Substitutions in a nanobody against HrpF

A tyrosine lies among glutamates and aspartates on a helical face of the HrpF protein, the target of this nanobody. Every effect on binding described here, like every structure, was computed rather than measured.

Target sequence: MSIAQISLPKGVGPHAEKLFDAITQASNADELNRAGGKAEGFVLGLESTKAIKSQVAESLYVAYDDAASQRAAELA

Starting nanobody sequence: EVQLVESGGGLVQPGRSLTLSCAASGFTSDIRIMGWYRQAPGKQRELVAAINSRGTTYADSVKGRFTISRDNAKNSIYLQMNSLRPEDTALYYCAAGRMVTSLSYWGQGTQVTVSS

The predicted pose of the binder on its target:
């Protein structure tokens, strides 16, 4: 699962990718929860300011959640 | 307000099966993921299985034995637990939220005990 396929406003993509990488590389549950929270806040901020449409926000939430769920399962 | 109600726990012998159910009620519009967590005595709560709009995720310890499913019409998820082992003994919680790292809603838990 990757966010590279999601169309994002200019300048947003690199930040979205950095947050994704932080999730996939988390070494423990505390790091994972922190990374997930940052990604969730990022998407919420983009959606609430209408920088992205709801469909794009859903795609980001699902991408981050899939990564977080997979990492949580690996660390369990 | 959202309420999650688990059912289906019990005492079973090793190798047997159980099905857990979780029904969600209330305003569920901010729920994007639902899942099952478990906590054994003296251990931390851990992910068992989760389901979102794209698919399912399982802990390595339950892969091939447990299956999570969802019935959108009933706002319910299920956990089919096959080939149960004593180490599956735990209090099983239904949980829901926006992301697996941000679960705002939790059920009361249903006990599963696997012993001879």

Residues are numbered sequentially along each chain, not by an antibody scheme. That tyrosine, target Tyr61, was initially touched by binder Arg32 in CDR1 and Arg98 in CDR3, which formed salt bridges to target Glu58 and Glu40, respectively. Each variant was made from, and compared with, the best design so far, called the parent.

Variant V100K, in CDR3, had a predicted target affinity similar to the parent's. Binder Val100 had rested against target Ala68 and Ser69, its backbone hydrogen-bonded to Asp65. Lysine kept that bond and added a salt bridge to target Asp65 and a hydrogen bond to Ser69. Lost packing elsewhere, including that of binder framework residue Leu47 against target Ala72 and Ala73, may have offset these gains. The parent was retained.

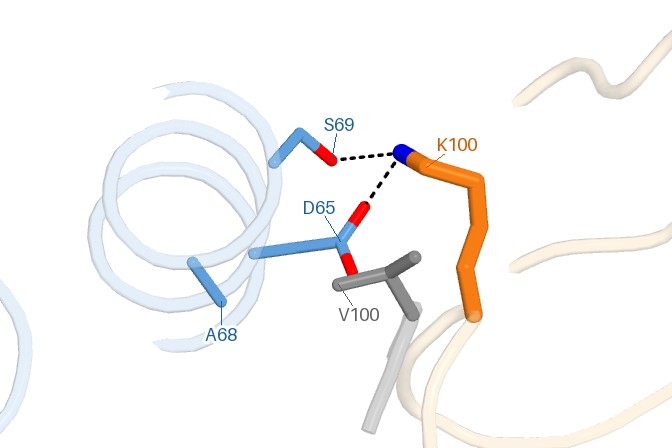
V100K, with the old side chain in gray, the new one in orange, and target Asp65, Ala68 and Ser69 in blue. Only one of the repeated predictions is pictured each time, with dashes for its possible hydrogen bonds; some don't hold up in repeat predictions, and the text doesn't count them.

Our model suggested that R32K, V100Y and S102A together hindered recognition of the target. They altered the arginine paired with target Glu58, put a bulky ring where valine had fitted, and removed the CDR3 hydroxyl bonded to target Glu40. The variant could not be placed reliably on HrpF, so the cause remained unclear, and it was dropped.

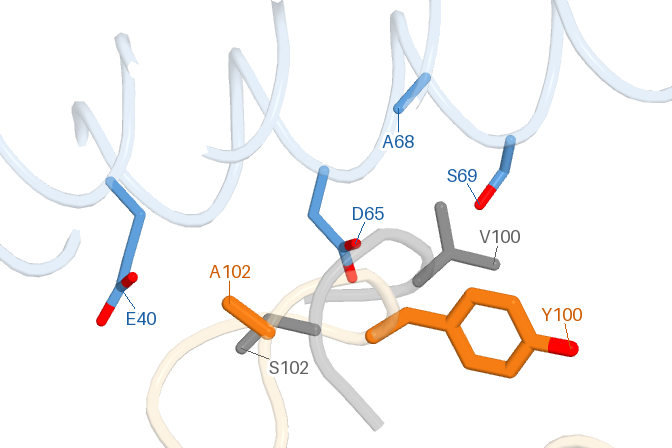
V100Y and S102A, with target Glu40, Asp65, Ala68 and Ser69.

A50R, R98K and T101S in the binder were expected to lower affinity. In the parent, Ala50 of CDR2 had only grazed target Ser69, binder Arg98 had engaged target Glu40 and Tyr61, and Thr101 of CDR3 had lain against target Leu32, Asn33 and Gly36. No trustworthy complex emerged to show which change mattered, and the parent stayed.

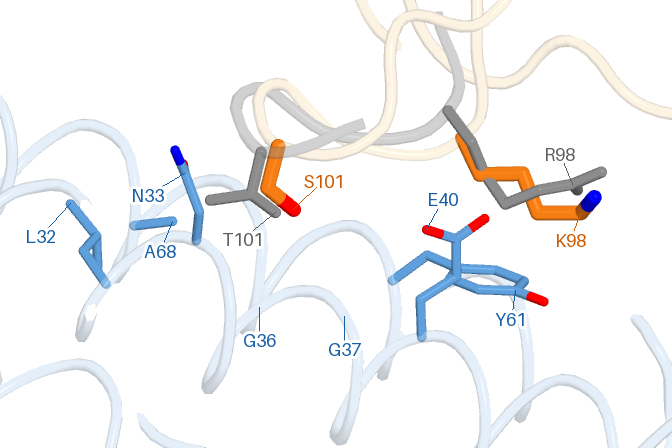
T101S and R98K, with target residues including Leu32, Asn33, Gly36, Glu40 and Tyr61.

Given Y58I, in CDR2, the model expected greatly improved binding. Tyrosine and isoleucine alike only brushed target Ala73, so direct contacts did not explain the gain. Nearby, binder Asp60 acquired a backbone-to-backbone hydrogen bond with target Ala73, while binder Ile33 lost its packing against target Asp65. Perhaps the smaller side chain let the neighboring backbone settle closer. This variant became the parent.

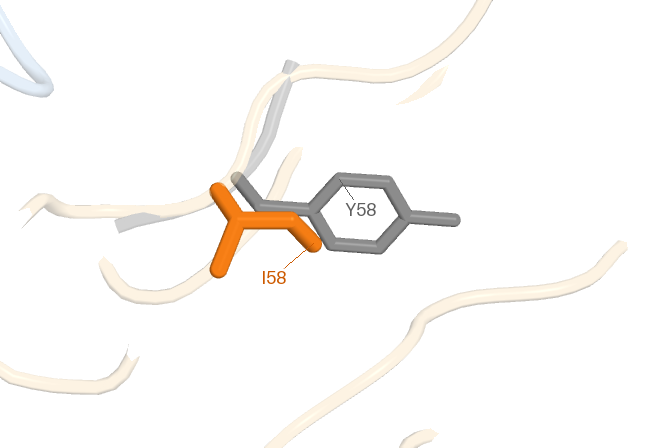
Y58I, with no target residue near enough to be drawn.

The substitution V100M was predicted to underperform the parent by a wide margin. Methionine preserved valine's backbone bond to target Asp65 and its packing against Ala68 and Ser69, and also reached target Ala72. These contacts did not account for the loss, a reminder that touching more of the target need not improve a design. Valine stayed.

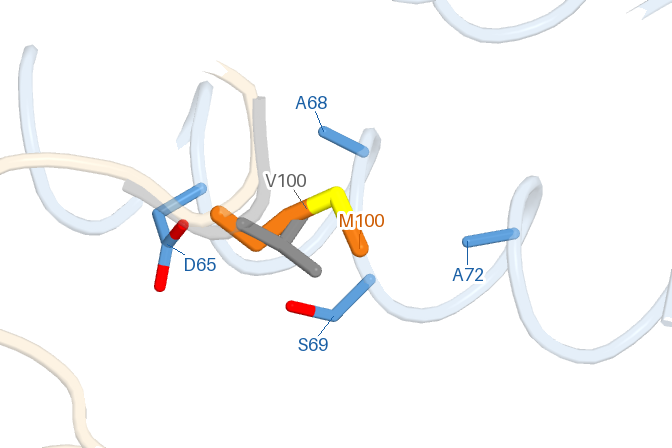
V100M, with target Asp65, Ala68, Ser69 and Ala72.

For variant T101Y, computed affinity was far lower than the parent's, and it was discarded. Binder Thr101 had sat against target Leu32, Asn33 and Gly36, whereas the tyrosine variant had no dependable placement. A glycine lets a partner come close to a helix, so there may have been too little room for an aromatic ring.

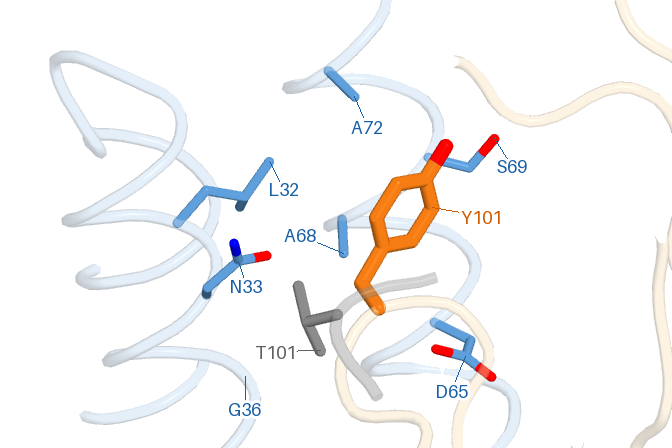
T101Y, with target residues including Leu32, Asn33, Gly36 and Asp65.

The model suggested that R32K, N52R and S102L together enhanced recognition of HrpF. The nanobody shifted on the target. In CDR2, Asn52 had hydrogen-bonded to target Asp65 and Asp66; the longer, charged arginine formed salt bridges to target Glu58 and Asp65 and leaned on Val62. Binder Lys32 paired with target Glu47 instead of Glu58, and binder Leu102 exchanged serine's bond to target Glu40 for packing against Asn33 and Gly36. Added positive charge plausibly suited this acidic patch, although the variant isolated no single substitution. All three were carried forward.

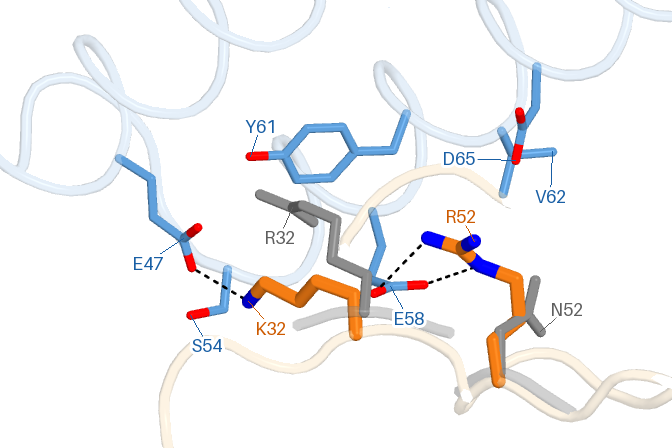
N52R and R32K, with the old binder laid onto the new pose beside target Glu47, Ser54, Glu58, Tyr61, Val62 and Asp65.

Introducing K32N, R98Y and M99N was expected to lower affinity sharply. Binder Lys32 and Arg98 had supplied salt bridges to target Glu47 and Glu40, and Met99 of CDR3 had nestled among target Glu40, Tyr61, Tyr64 and Asp65. Removing positive charges along with a flexible nonpolar side chain was a plausible cause, but the new complex was too uncertain to interpret. The parent was kept.

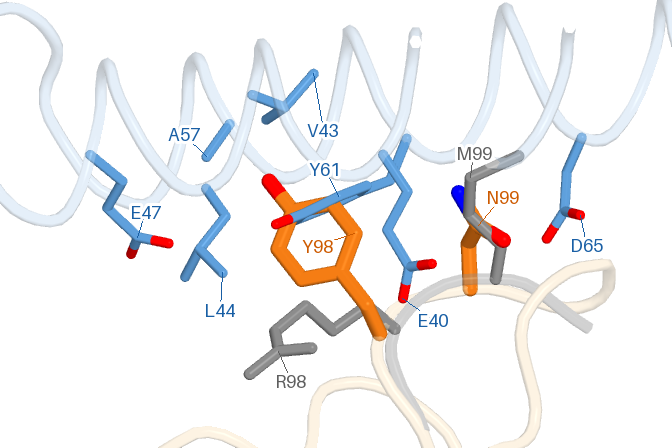
M99N and R98Y, with the variant laid onto the earlier design's pose beside target residues including Glu40, Leu44, Tyr61 and Asp65.

Given the reversion L102S, the model expected essentially unaltered binding. Serine gave up leucine's packing against target Asn33 and Gly36 and recovered the hydrogen bond to Glu40. The nanobody shifted again, regaining some packing but losing the salt bridges from binder Lys32 to target Glu47 and from binder Arg52 to target Glu58. Leucine therefore seemed unlikely to have driven the earlier gain, though it remained in the parent.

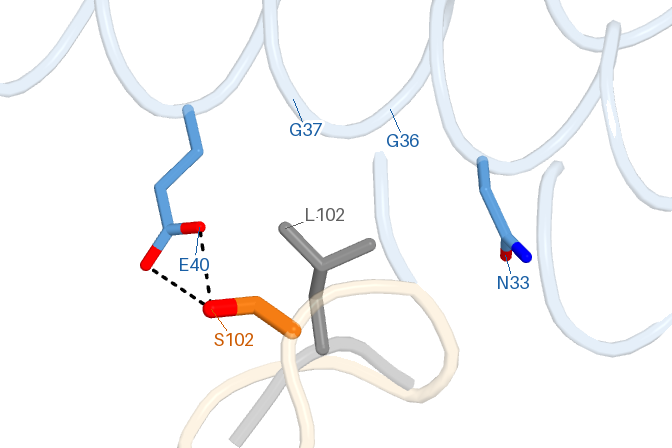
L102S, with target Asn33, Gly36, Gly37 and Glu40.

The substitution set K32R, R54G and V100K was predicted to outperform the parent. Where binder Lys32 had reached target Glu47 and Tyr61, arginine also bridged to Glu58 and hydrogen-bonded to the side chain and backbone of target Ser54. Its broad guanidinium group can serve several partners at once. Binder Arg54, in CDR2, had by then only skimmed the surface, and glycine made no lasting contact. Binder Lys100 added salt bridges to target Asp65 and Asp66 and a hydrogen bond to Ser69. V100K alone had been neutral in the starting design, and credit here belonged to the set, which formed the new parent.

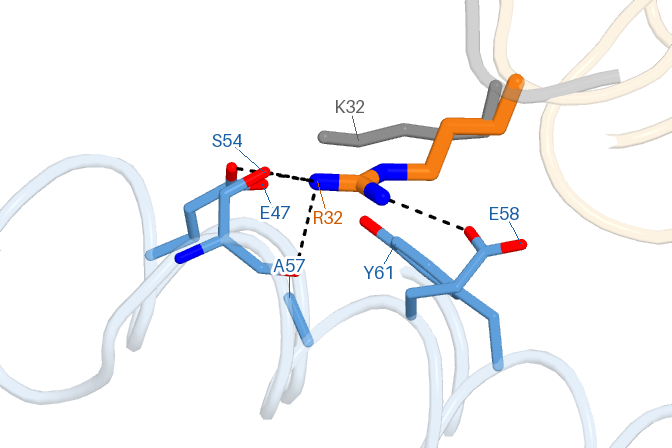
K32R, with target Glu47, Ser54, Ala57, Glu58 and Tyr61.

Variant R32N had lower predicted affinity than the parent. Asparagine still touched target Tyr61 and hydrogen-bonded to Glu58, but lacked arginine's salt bridges and its bonds to target Ser54. Binder Arg98 also lost its salt bridge to target Glu40. A short, neutral amide was apparently only a partial replacement, so arginine stayed.

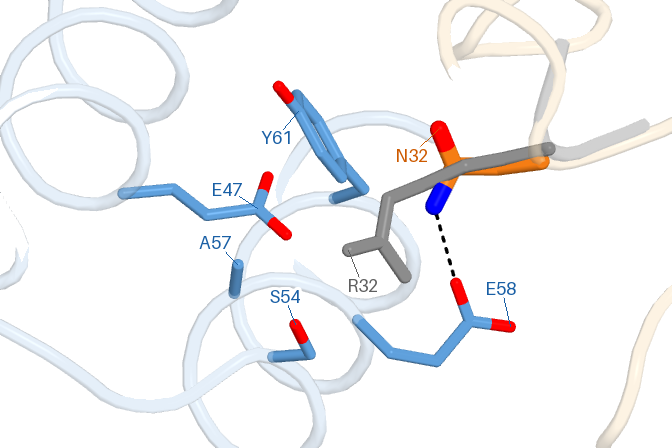
R32N, with target Glu47, Ser54, Ala57, Glu58 and Tyr61.

Our model suggested that G54D, M99R and L102I severely hindered recognition. Binder Gly54 had made no steady contact and Leu102 had touched target Gly36, while binder Met99 had been closely surrounded by target residues. Aspartate may have been repelled by the acidic surface, or arginine may have fitted poorly in methionine's place. Without a credible complex, neither idea could be checked, and the set was dropped.

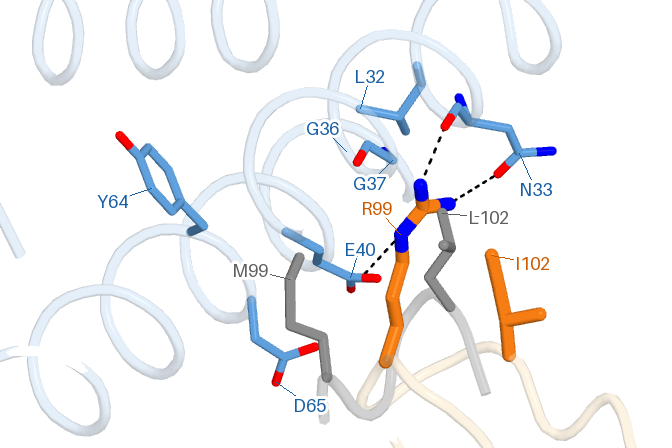
M99R and L102I, with target residues including Asn33, Gly36, Glu40, Tyr64 and Asp65.

R52K in the binder was expected to reduce affinity greatly. Arginine had spanned target Glu58 and Asp65 while resting on Val62; lysine scarcely reached Glu58 and Val62. Hydrogen bonds from binder Arg32, Ser53 and Lys100 to target Ser54, Glu58 and Ser69, respectively, also disappeared. Positive charge alone seemed insufficient here, and the parent was retained.

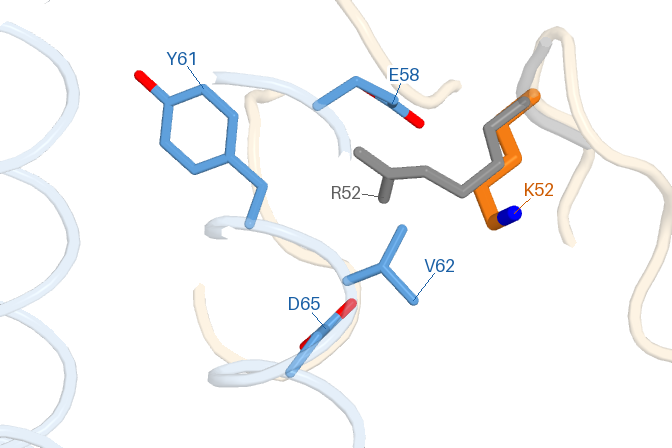
R52K, with target Glu58, Tyr61, Val62 and Asp65.

Given R52T, the model expected much diminished binding. Threonine lost arginine's salt bridges and made only glancing contact with target Glu58. Binder Arg32 and Ser53 again lost hydrogen bonds, and binder Lys100 lost its salt bridge to target Asp65. Together with the lysine result, this suggested that arginine's reach and forked tip held a wider polar network in place. It was kept.

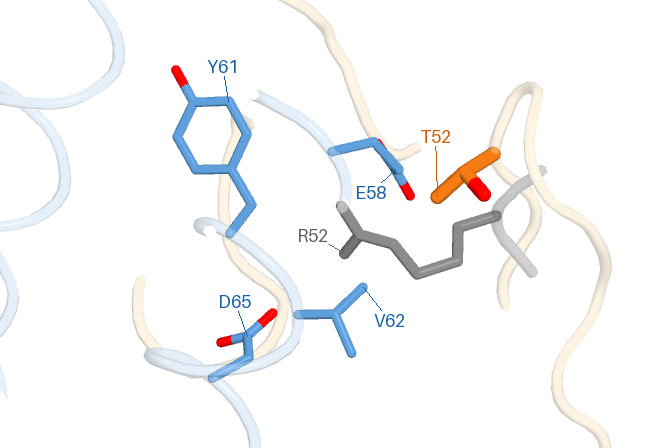
R52T, with target Glu58, Tyr61, Val62 and Asp65.

The set R52K, S53N and R98H was predicted to fall far short of the parent. Binder Lys52 paired with target Glu58 but not Asp65, and binder Asn53 lost serine's hydrogen bond to target Glu58. Binder His98 still touched target Glu40 and Tyr61, but offered a hydrogen bond in place of the salt bridge and no longer reached Leu44. Since R52K alone had been very costly, the other substitutions could not be judged separately. None was adopted.

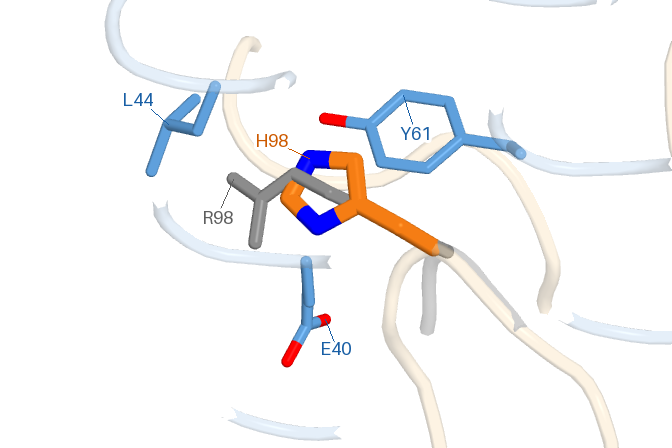
R98H, with target Glu40, Leu44 and Tyr61.

Variant L103P, in CDR3, had higher computed affinity than the parent. Neither leucine nor proline contacted the target steadily, but binder Met99 gained packing against target Gly36. Proline restricts the backbone and may have favored a loop shape that fitted the site, though the contacts alone did not establish this. The substitution was kept.

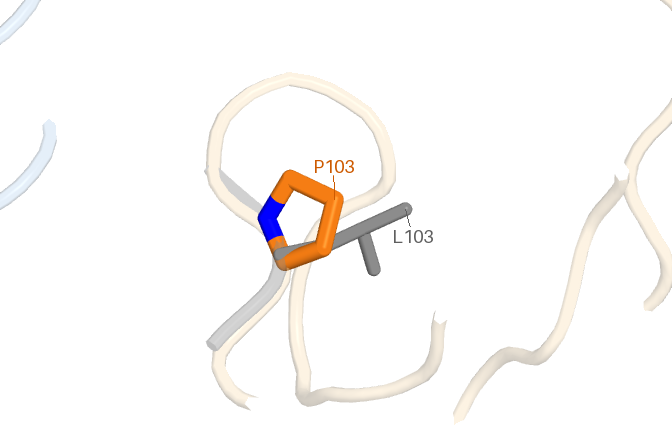
L103P, with no target residue near enough to be drawn.

That variant was the best overall, with a confidently modelled interface and predicted binding far better than that of the starting nanobody. It carried N52R, R54G, Y58I, V100K, S102L and L103P, position 32 having returned to arginine.

Final nanobody sequence: EVQLVESGGGLVQPGRSLTLSCAASGFTSDIRIMGWYRQAPGKQRELVAAIRSGGTTIADSVKGRFTISRDNAKNSIYLQMNSLRPEDTALYYCAAGRMKTLPSYWGQGTQVTVSS

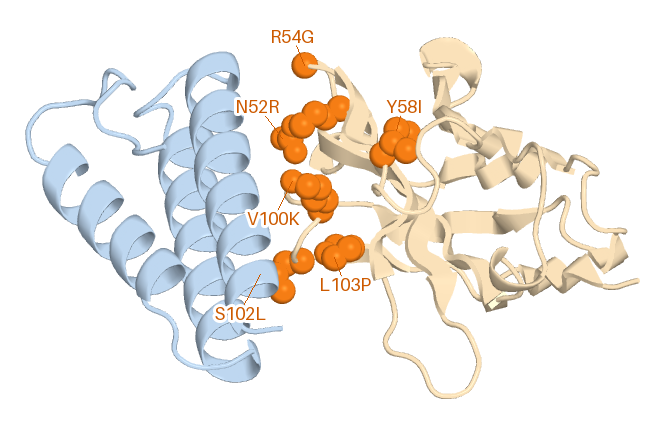
The whole final complex, with the target in pale blue, the binder in pale orange, and side chains that differ from the start as orange spheres.

Against this face of HrpF, the predictions favored long, positively charged side chains that reach the acidic residues while packing around target Tyr61. The clearest preference was for arginine at binder position 52, spanning target Glu58 and Asp65, followed by arginine at binder position 32, spanning target Glu47 and Glu58. The favored design also paired binder Arg98 with target Glu40, bonded binder Ser53 to target Glu58, and packed binder Met99 against target Tyr61 and Tyr64, although these positions were never varied alone. Binder Lys100 met target Asp65 and Asp66, and the compact binder Thr101 ended up bonded to target Asp65 and resting on Ala68 and Ser69. Binder position 102 accepted leucine or serine, while isoleucine at 58 and proline at 103 were favored despite little or no direct contact.

The predictions argued against lysine or threonine at binder position 52, asparagine at 32, methionine at 100 and tyrosine at 101, and against every combination tried that replaced binder Arg98 or Met99.